Target, a calponin-homology (CH) domain-containing protein from Rhabditida: MAARTNMFKQMDRVNSSTSPRLMNPNSIKDALLRWVQSRIQGYPNVNVTNFSSSWADGMAFCALIHRFAPDAFDFNKLDAKNRRQNFELAFRVAEEHGICPLLEVDDMILMGDRPDWKCVFTYVQCFYKQFRDHP

Starting minibinder, 69 residues: SLDEELAEANRLIDSGQLEEASERLWKAQEAFGKYGETSEEYTEEEADYVRKRFVRIYKKLRKRERAQQ

In silico complex, binder last:
């Protein structure tokens, strides 16, 4: 079967009885957030808690693509202060690895410390789609 | 349908009803992620196209929100 396990379908089966008791774990937003957190566990100084401010300096995008492309660059040489450079690196490497280029660096810089969470969420879904079968 | 929801969100944005447009778009996207993609009725390429449609409209919405300041 060529069908892939959908993280959201799998979440629904695990959480069939949990809606009011587990702080809404069935939402697609929360499910994707937990997937990101699991994949980037161990990356220093990256703490993803949302799809807006957590992504404003580009380090979370770098951590996420580096997790799946660890030879593409040295994560430990990055600096959170270099926002434009971080976005440029992450989006280029992601596109090279099959991630649909939904976001523009200039838009992220313009959005500042509170980027539009729906745009970020949608772009991160592309990472899930591309890498959902990756160990 | 998804096409109908996106068309309505565009109409709401064009009329300046930005909060309602935002709520409708998110509900449509949440339903797409939960029911459309989980049913495997979309190829990966089709799902990417749907995501492009959402991002295009979210960027339009954000530009309209900034213009109100």
């Amino acid at each position: 079967m060529a069908a892939r396990t959908n993280m959201f379908k799998q979440m629904d089966r695990v959480n069939s009885s949990t809606s009011p008791r587990l702080m809404n774990p069935n939402s697609i937003k929360d499910a994707l957030l937990r997937w990101v957190q699991s994949r980037i566990q161990g990356y220093p100084n990256v703490n993803v808690t949302n799809f807006s401010s957590s992504w404003a300096d580009g380090m979370a995008f770098c951590a996420l693509i580096h997790r799946f492309a660890p030879d593409a660059f040295d994560f430990n040489k990055l600096d959170a202060k270099n926002r434009r450079q971080n976005f440029e690196l992450a989006f280029r490497v992601a596109e090279e690895h099959g991630i649909c280029p939904l976001l523009e660096v200039d838009d992220m810089i313009l959005m500042g410390d509170r980027p539009d969470w729906k745009c970020v969420f949608t772009y991160v879904q592309c990472f899930y789609k591309q890498f959902r079968d990756h160990p | 349908s998804l096409d109908e929801e996106l068309a309505e969100a565009n109409r709401l944005i064009d009329s300046g009803q930005l909060e309602e447009a935002s709520e409708r778009l998110w509900k449509a996207q949440e339903a797409f992620g939960k029911y459309g993609e989980t049913s495997e009725e979309y190829t990966e390429e089709e799902a990417d196209y749907v995501r492009k449609r959402f991002v295009r409209i979210y960027k339009k919405l954000r530009k309209r929100e900034r213009a109100q300041q």

The binder met the target mainly through its second and third helices. Helix 2 covered target I28, W117 and F121, while helix 3 ran across L102, C119 and T122, with salt bridges to D107 and K129. All structures and outcomes here were predicted, so experiments might tell a different story. Mutations always refer to the binder, and each mutant was compared with the template, the best design up to that point.

The first mutant, Q29L with K34R, ranked far lower than the start and gave no reliable bound model. Q29 had hydrogen-bonded to target T122 and Q125, which a leucine side chain cannot do, whereas K34 had only grazed the target. Losing those bonds was a plausible cause.

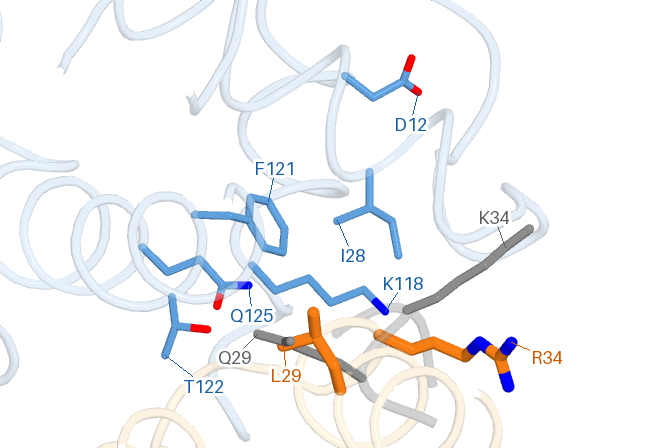
Q29L and K34R near target D12, I28, T122 and Q125, with old side chains gray, new ones orange and target residues blue. The close-ups each come from a single predicted structure, whose polar contacts are dashed; the description keeps to bonds found in a majority of the models.

With E30Y and E37D, the modelled interaction got stronger. E30 had rested on target I28 alone, but the tyrosine also reached F8, N24 and P25 and hydrogen-bonded to the M23 backbone. An aromatic ring probably suited this largely nonpolar patch better than a carboxylate. Position 37 still just brushed target N6. This mutant became the template.

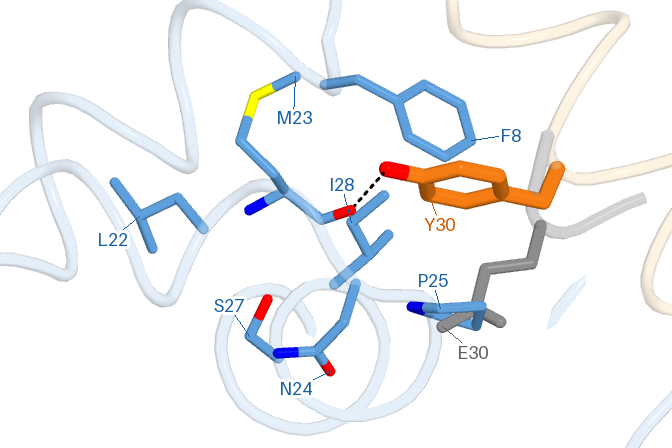
E30Y with target F8, M23, N24, P25 and I28.

W26K plus K59N was predicted to be very damaging. The tryptophan had packed against target P25, W117 and F121, whereas lysine hardly reached K118, and the binder shifted. N59 traded a salt bridge with target D107 for a hydrogen bond. Both the lost ring and the lost charge could have mattered.

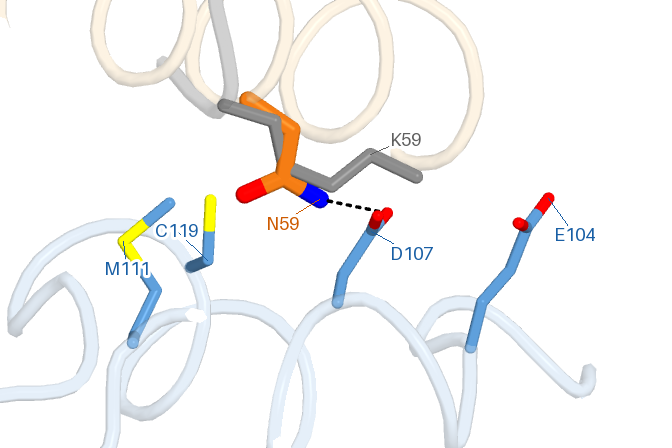
K59N with target E104, D107 and M111.

D37S and L61I were predicted to be tolerated, leaving the rank about level. The old residues had only skimmed target N6 and K118, and the new ones made no lasting contact, so there was apparently little to lose. The template was kept.

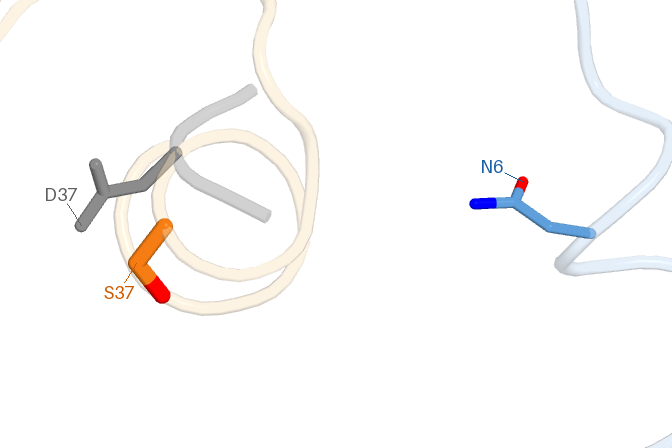
D37S beside target N6.

Y30E with T38N weakened the modelled interaction. Going back to glutamate shrank position 30's contact to target I28, while N38 gave up the threonine's packing on N6 and K9. The binder also moved. This fitted a useful role for the tyrosine without isolating it.

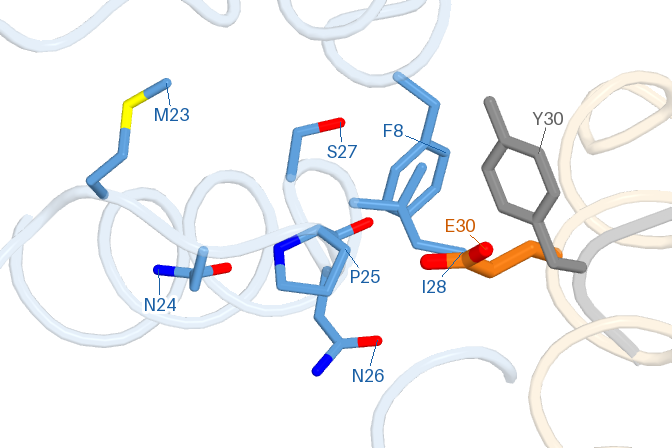
Y30E with target F8, M23, N24, P25 and I28.

Combining G33N and Y58L sent the rank far down, and the binder could not be placed with confidence. The G33 backbone had hydrogen-bonded to target N6, and Y58 had lain against K118. Leucine may have been a poor substitute for a flat ring along that lysine, but asparagine could also have been responsible.

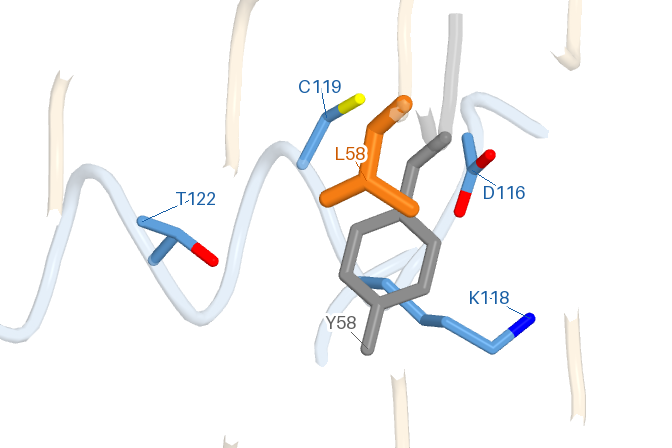
Y58L with target D116, K118, C119 and T122.

E44M and R51L were predicted to destabilize the complex greatly. L51 actually extended the arginine's packing on target L102 and T122 to L103, C119 and Y123. However, M44 swapped salt bridges to target R4 and K129 for packing on C100 and C126, and binder D48 also lost K129 as the pose changed. The added nonpolar contact apparently did not make up for the charge pairs.

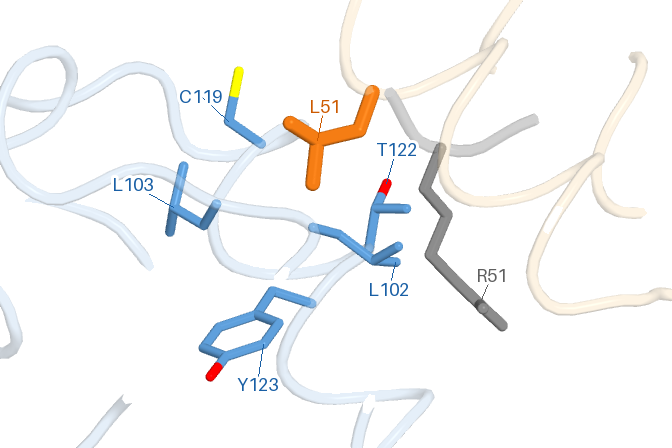
R51L with target L102, L103, C119, T122 and Y123, the old binder overlaid on the new pose.

The Y30P and K52R mutant ranked much lower. Proline kept none of the tyrosine's contacts and, lacking a backbone NH, may have distorted helix 2. The binder shifted, although R52 retained packing on target L102 and added C100.

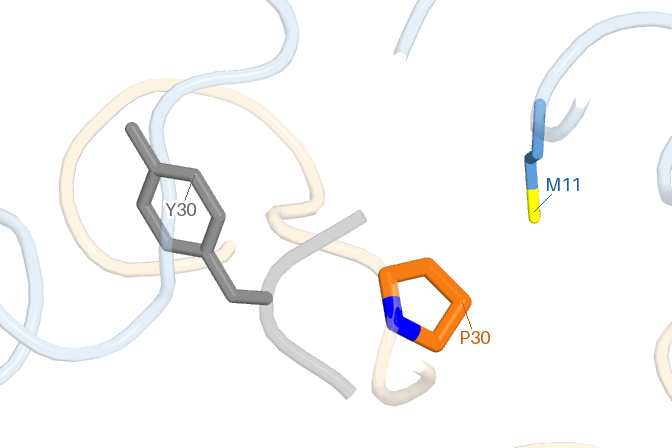
Y30P near target M11, with the old binder overlaid on the new pose.

E40T with Y58Q was predicted to be highly damaging and left no dependable pose. E40 had scarcely touched target M1, so suspicion fell more on losing the Y58 ring from target K118.

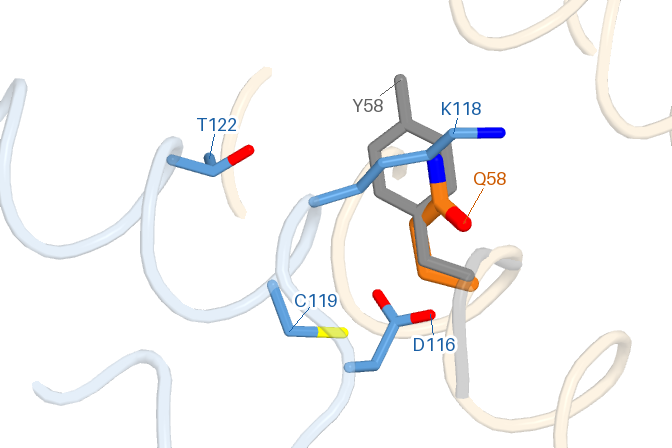
Y58Q with target D116, K118, C119 and T122.

For G33P and R66K, the modelled interaction became much weaker. Proline lost the backbone hydrogen bond to target N6 and was again an awkward residue for a helix. The shorter K66 only grazed target L110, where arginine had packed.

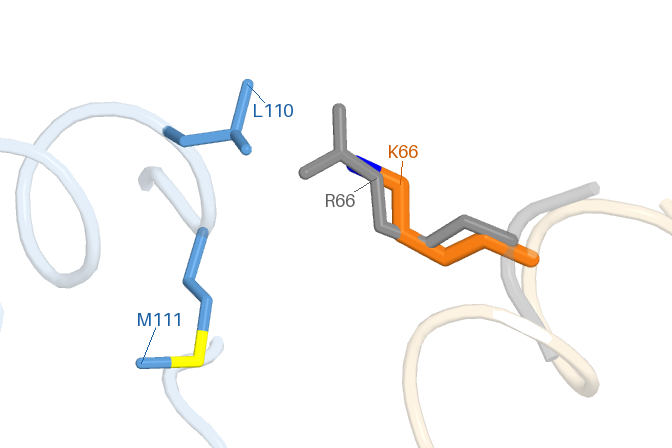
R66K beside target L110 and M111.

K34R together with T38D was predicted to stabilize the complex. Where lysine had made only glancing contact, R34 packed against target F8, K9 and D12 and formed a salt bridge with D12. D38 exchanged packing on target N6 and K9 for a hydrogen bond to N6 and salt bridges to K129 and R132. Binder D37 now paired with K129 too, although D48 no longer did.

Both new charges complemented their surroundings, and the pair was carried into the template. The result also pointed to Q29L as the likelier problem in the first mutant, though the backgrounds differed.

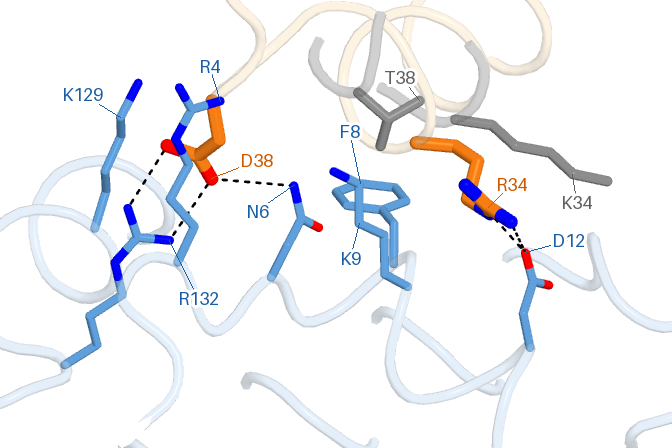
K34R and T38D with target N6, F8, K9, D12, K129 and R132.

Y30E and D38E ranked lower. Glutamate at 30 kept target I28 but lost F8 and M23. E38 merely packed on target K9, without the aspartate's bonds to N6, K129 and R132. Since its charge was unchanged, side-chain length seemed to matter for those contacts.

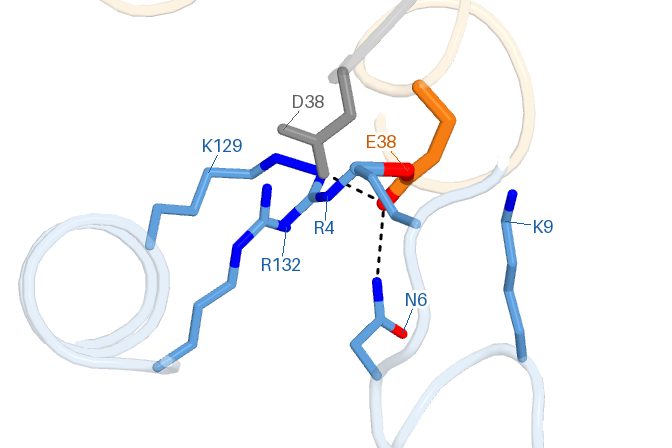
D38E with target N6, K9, K129 and R132.

Introducing Y30V and D48W made the modelled interaction weaker. Valine still touched target F8 and I28, with P25 replacing M23, and W48 added L102 to the aspartate's contact with C100. The contacts offered no clear explanation for the drop.

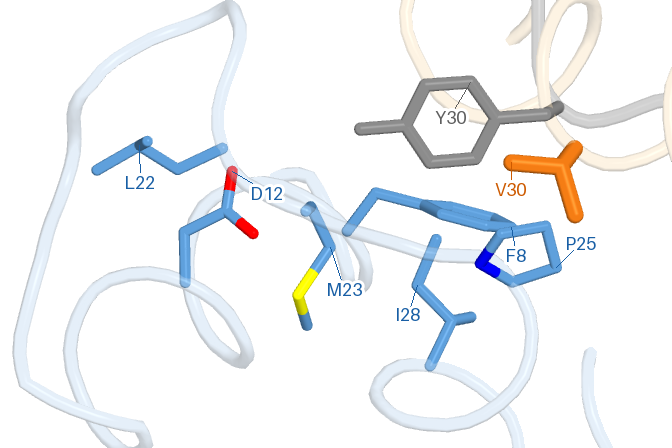
Y30V with target F8, M23, P25 and I28.

S22D with G33V was predicted to be advantageous. S22 had made no persistent contact, but aspartate formed a salt bridge with target K118. V33 gave up the backbone bond to target N6 and packed against F8 and I28, while binder W26 gained I28 and K118. Valine plausibly filled nonpolar space that glycine had left empty, though either mutation could have driven the gain. Both entered the template.

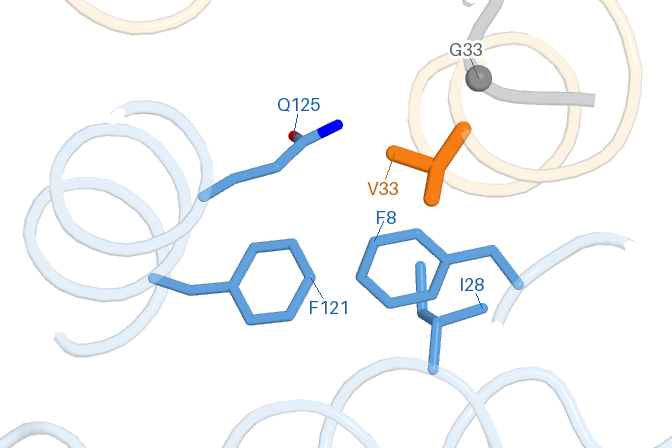
G33V with target F8, I28, F121 and Q125.

R51E and K59R ranked far lower. R51 had sat near the like-charged target K129, and glutamate turned that into a salt bridge while still packing on T122. R59 preserved the salt bridge to target D107. Binder D38 lost its pairing with K129, however, so E51 may simply have competed for a lysine that already had acidic partners.

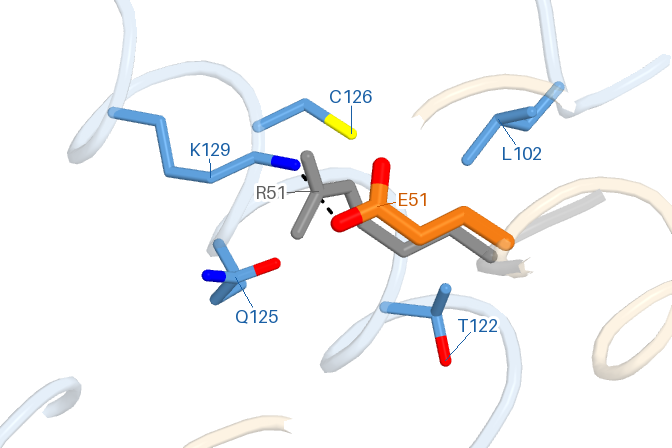
R51E with target L102, T122 and K129.

Paired with Y58F, R51E was again predicted to be severely damaging, this time with no trustworthy pose. Y58 had packed on target K118 and C119, and phenylalanine removed only its hydroxyl. With R51E also present, this could not show whether the hydroxyl mattered.

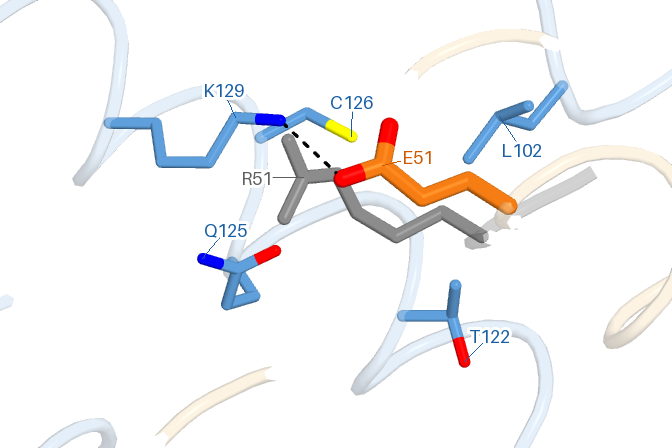
R51E with target L102, T122, Q125, C126 and K129.

V33A plus E44Q was predicted to destabilize the complex substantially. Alanine kept target F8 and recovered the backbone bond to N6, but no longer reached I28. Neutral Q44 lost the salt bridge to target K129 and only brushed G98 and Q130. Either loss could have contributed.

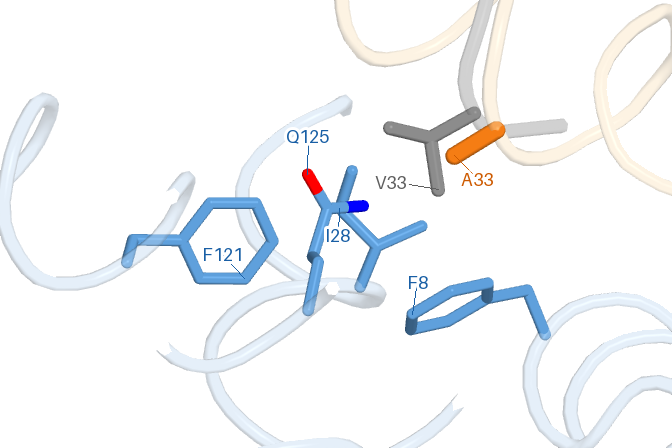
V33A with target F8, I28, F121 and Q125.

The best design overall was the template carrying S22D, E30Y, G33V, K34R, E37D and T38D. It ranked far above the start and had a confidently predicted interface.

Final sequence: SLDEELAEANRLIDSGQLEEADERLWKAQYAFVRYGDDSEEYTEEEADYVRKRFVRIYKKLRKRERAQQ

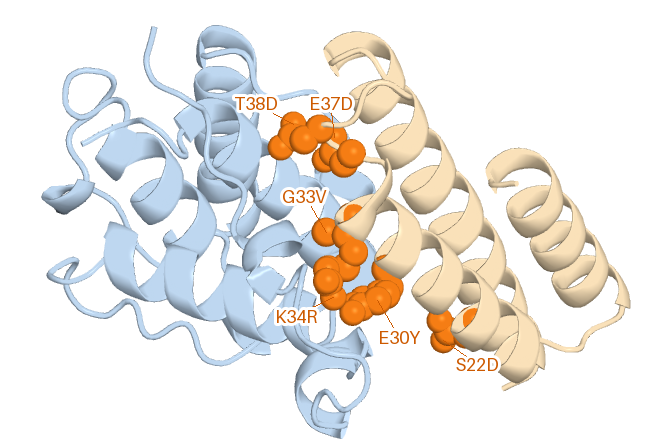
The final complex, with the target pale blue, the binder pale orange and side chains that differ from the start as orange spheres.

For this target, the predictions favored nonpolar cover from binder helix 2: tryptophan at 26 against target I28, W117 and F121, tyrosine at 30 against P25 and I28, and valine at 33 against F8 and I28. On helix 3, the best design kept V55 on target L102 and T122, and Y58 on K118 and C119.

Around that packing, they favored well-placed polar groups. Binder D37, D38 and E44 met target K129, with D38 also reaching R132, and D22 paired with target K118. Binder R34, K59 and R62 met target D12, D107 and D116 respectively, while Q29 hydrogen-bonded to target T122.

The predictions disfavored mutants that put proline in helix 2, replaced the aromatics at 26, 30 or 58, made 29 nonpolar, lengthened D38 or neutralized E44. They also disfavored those that replaced R51, even when the new contacts looked better. Because every mutant carried a pair of changes, these single-position preferences remained inferences.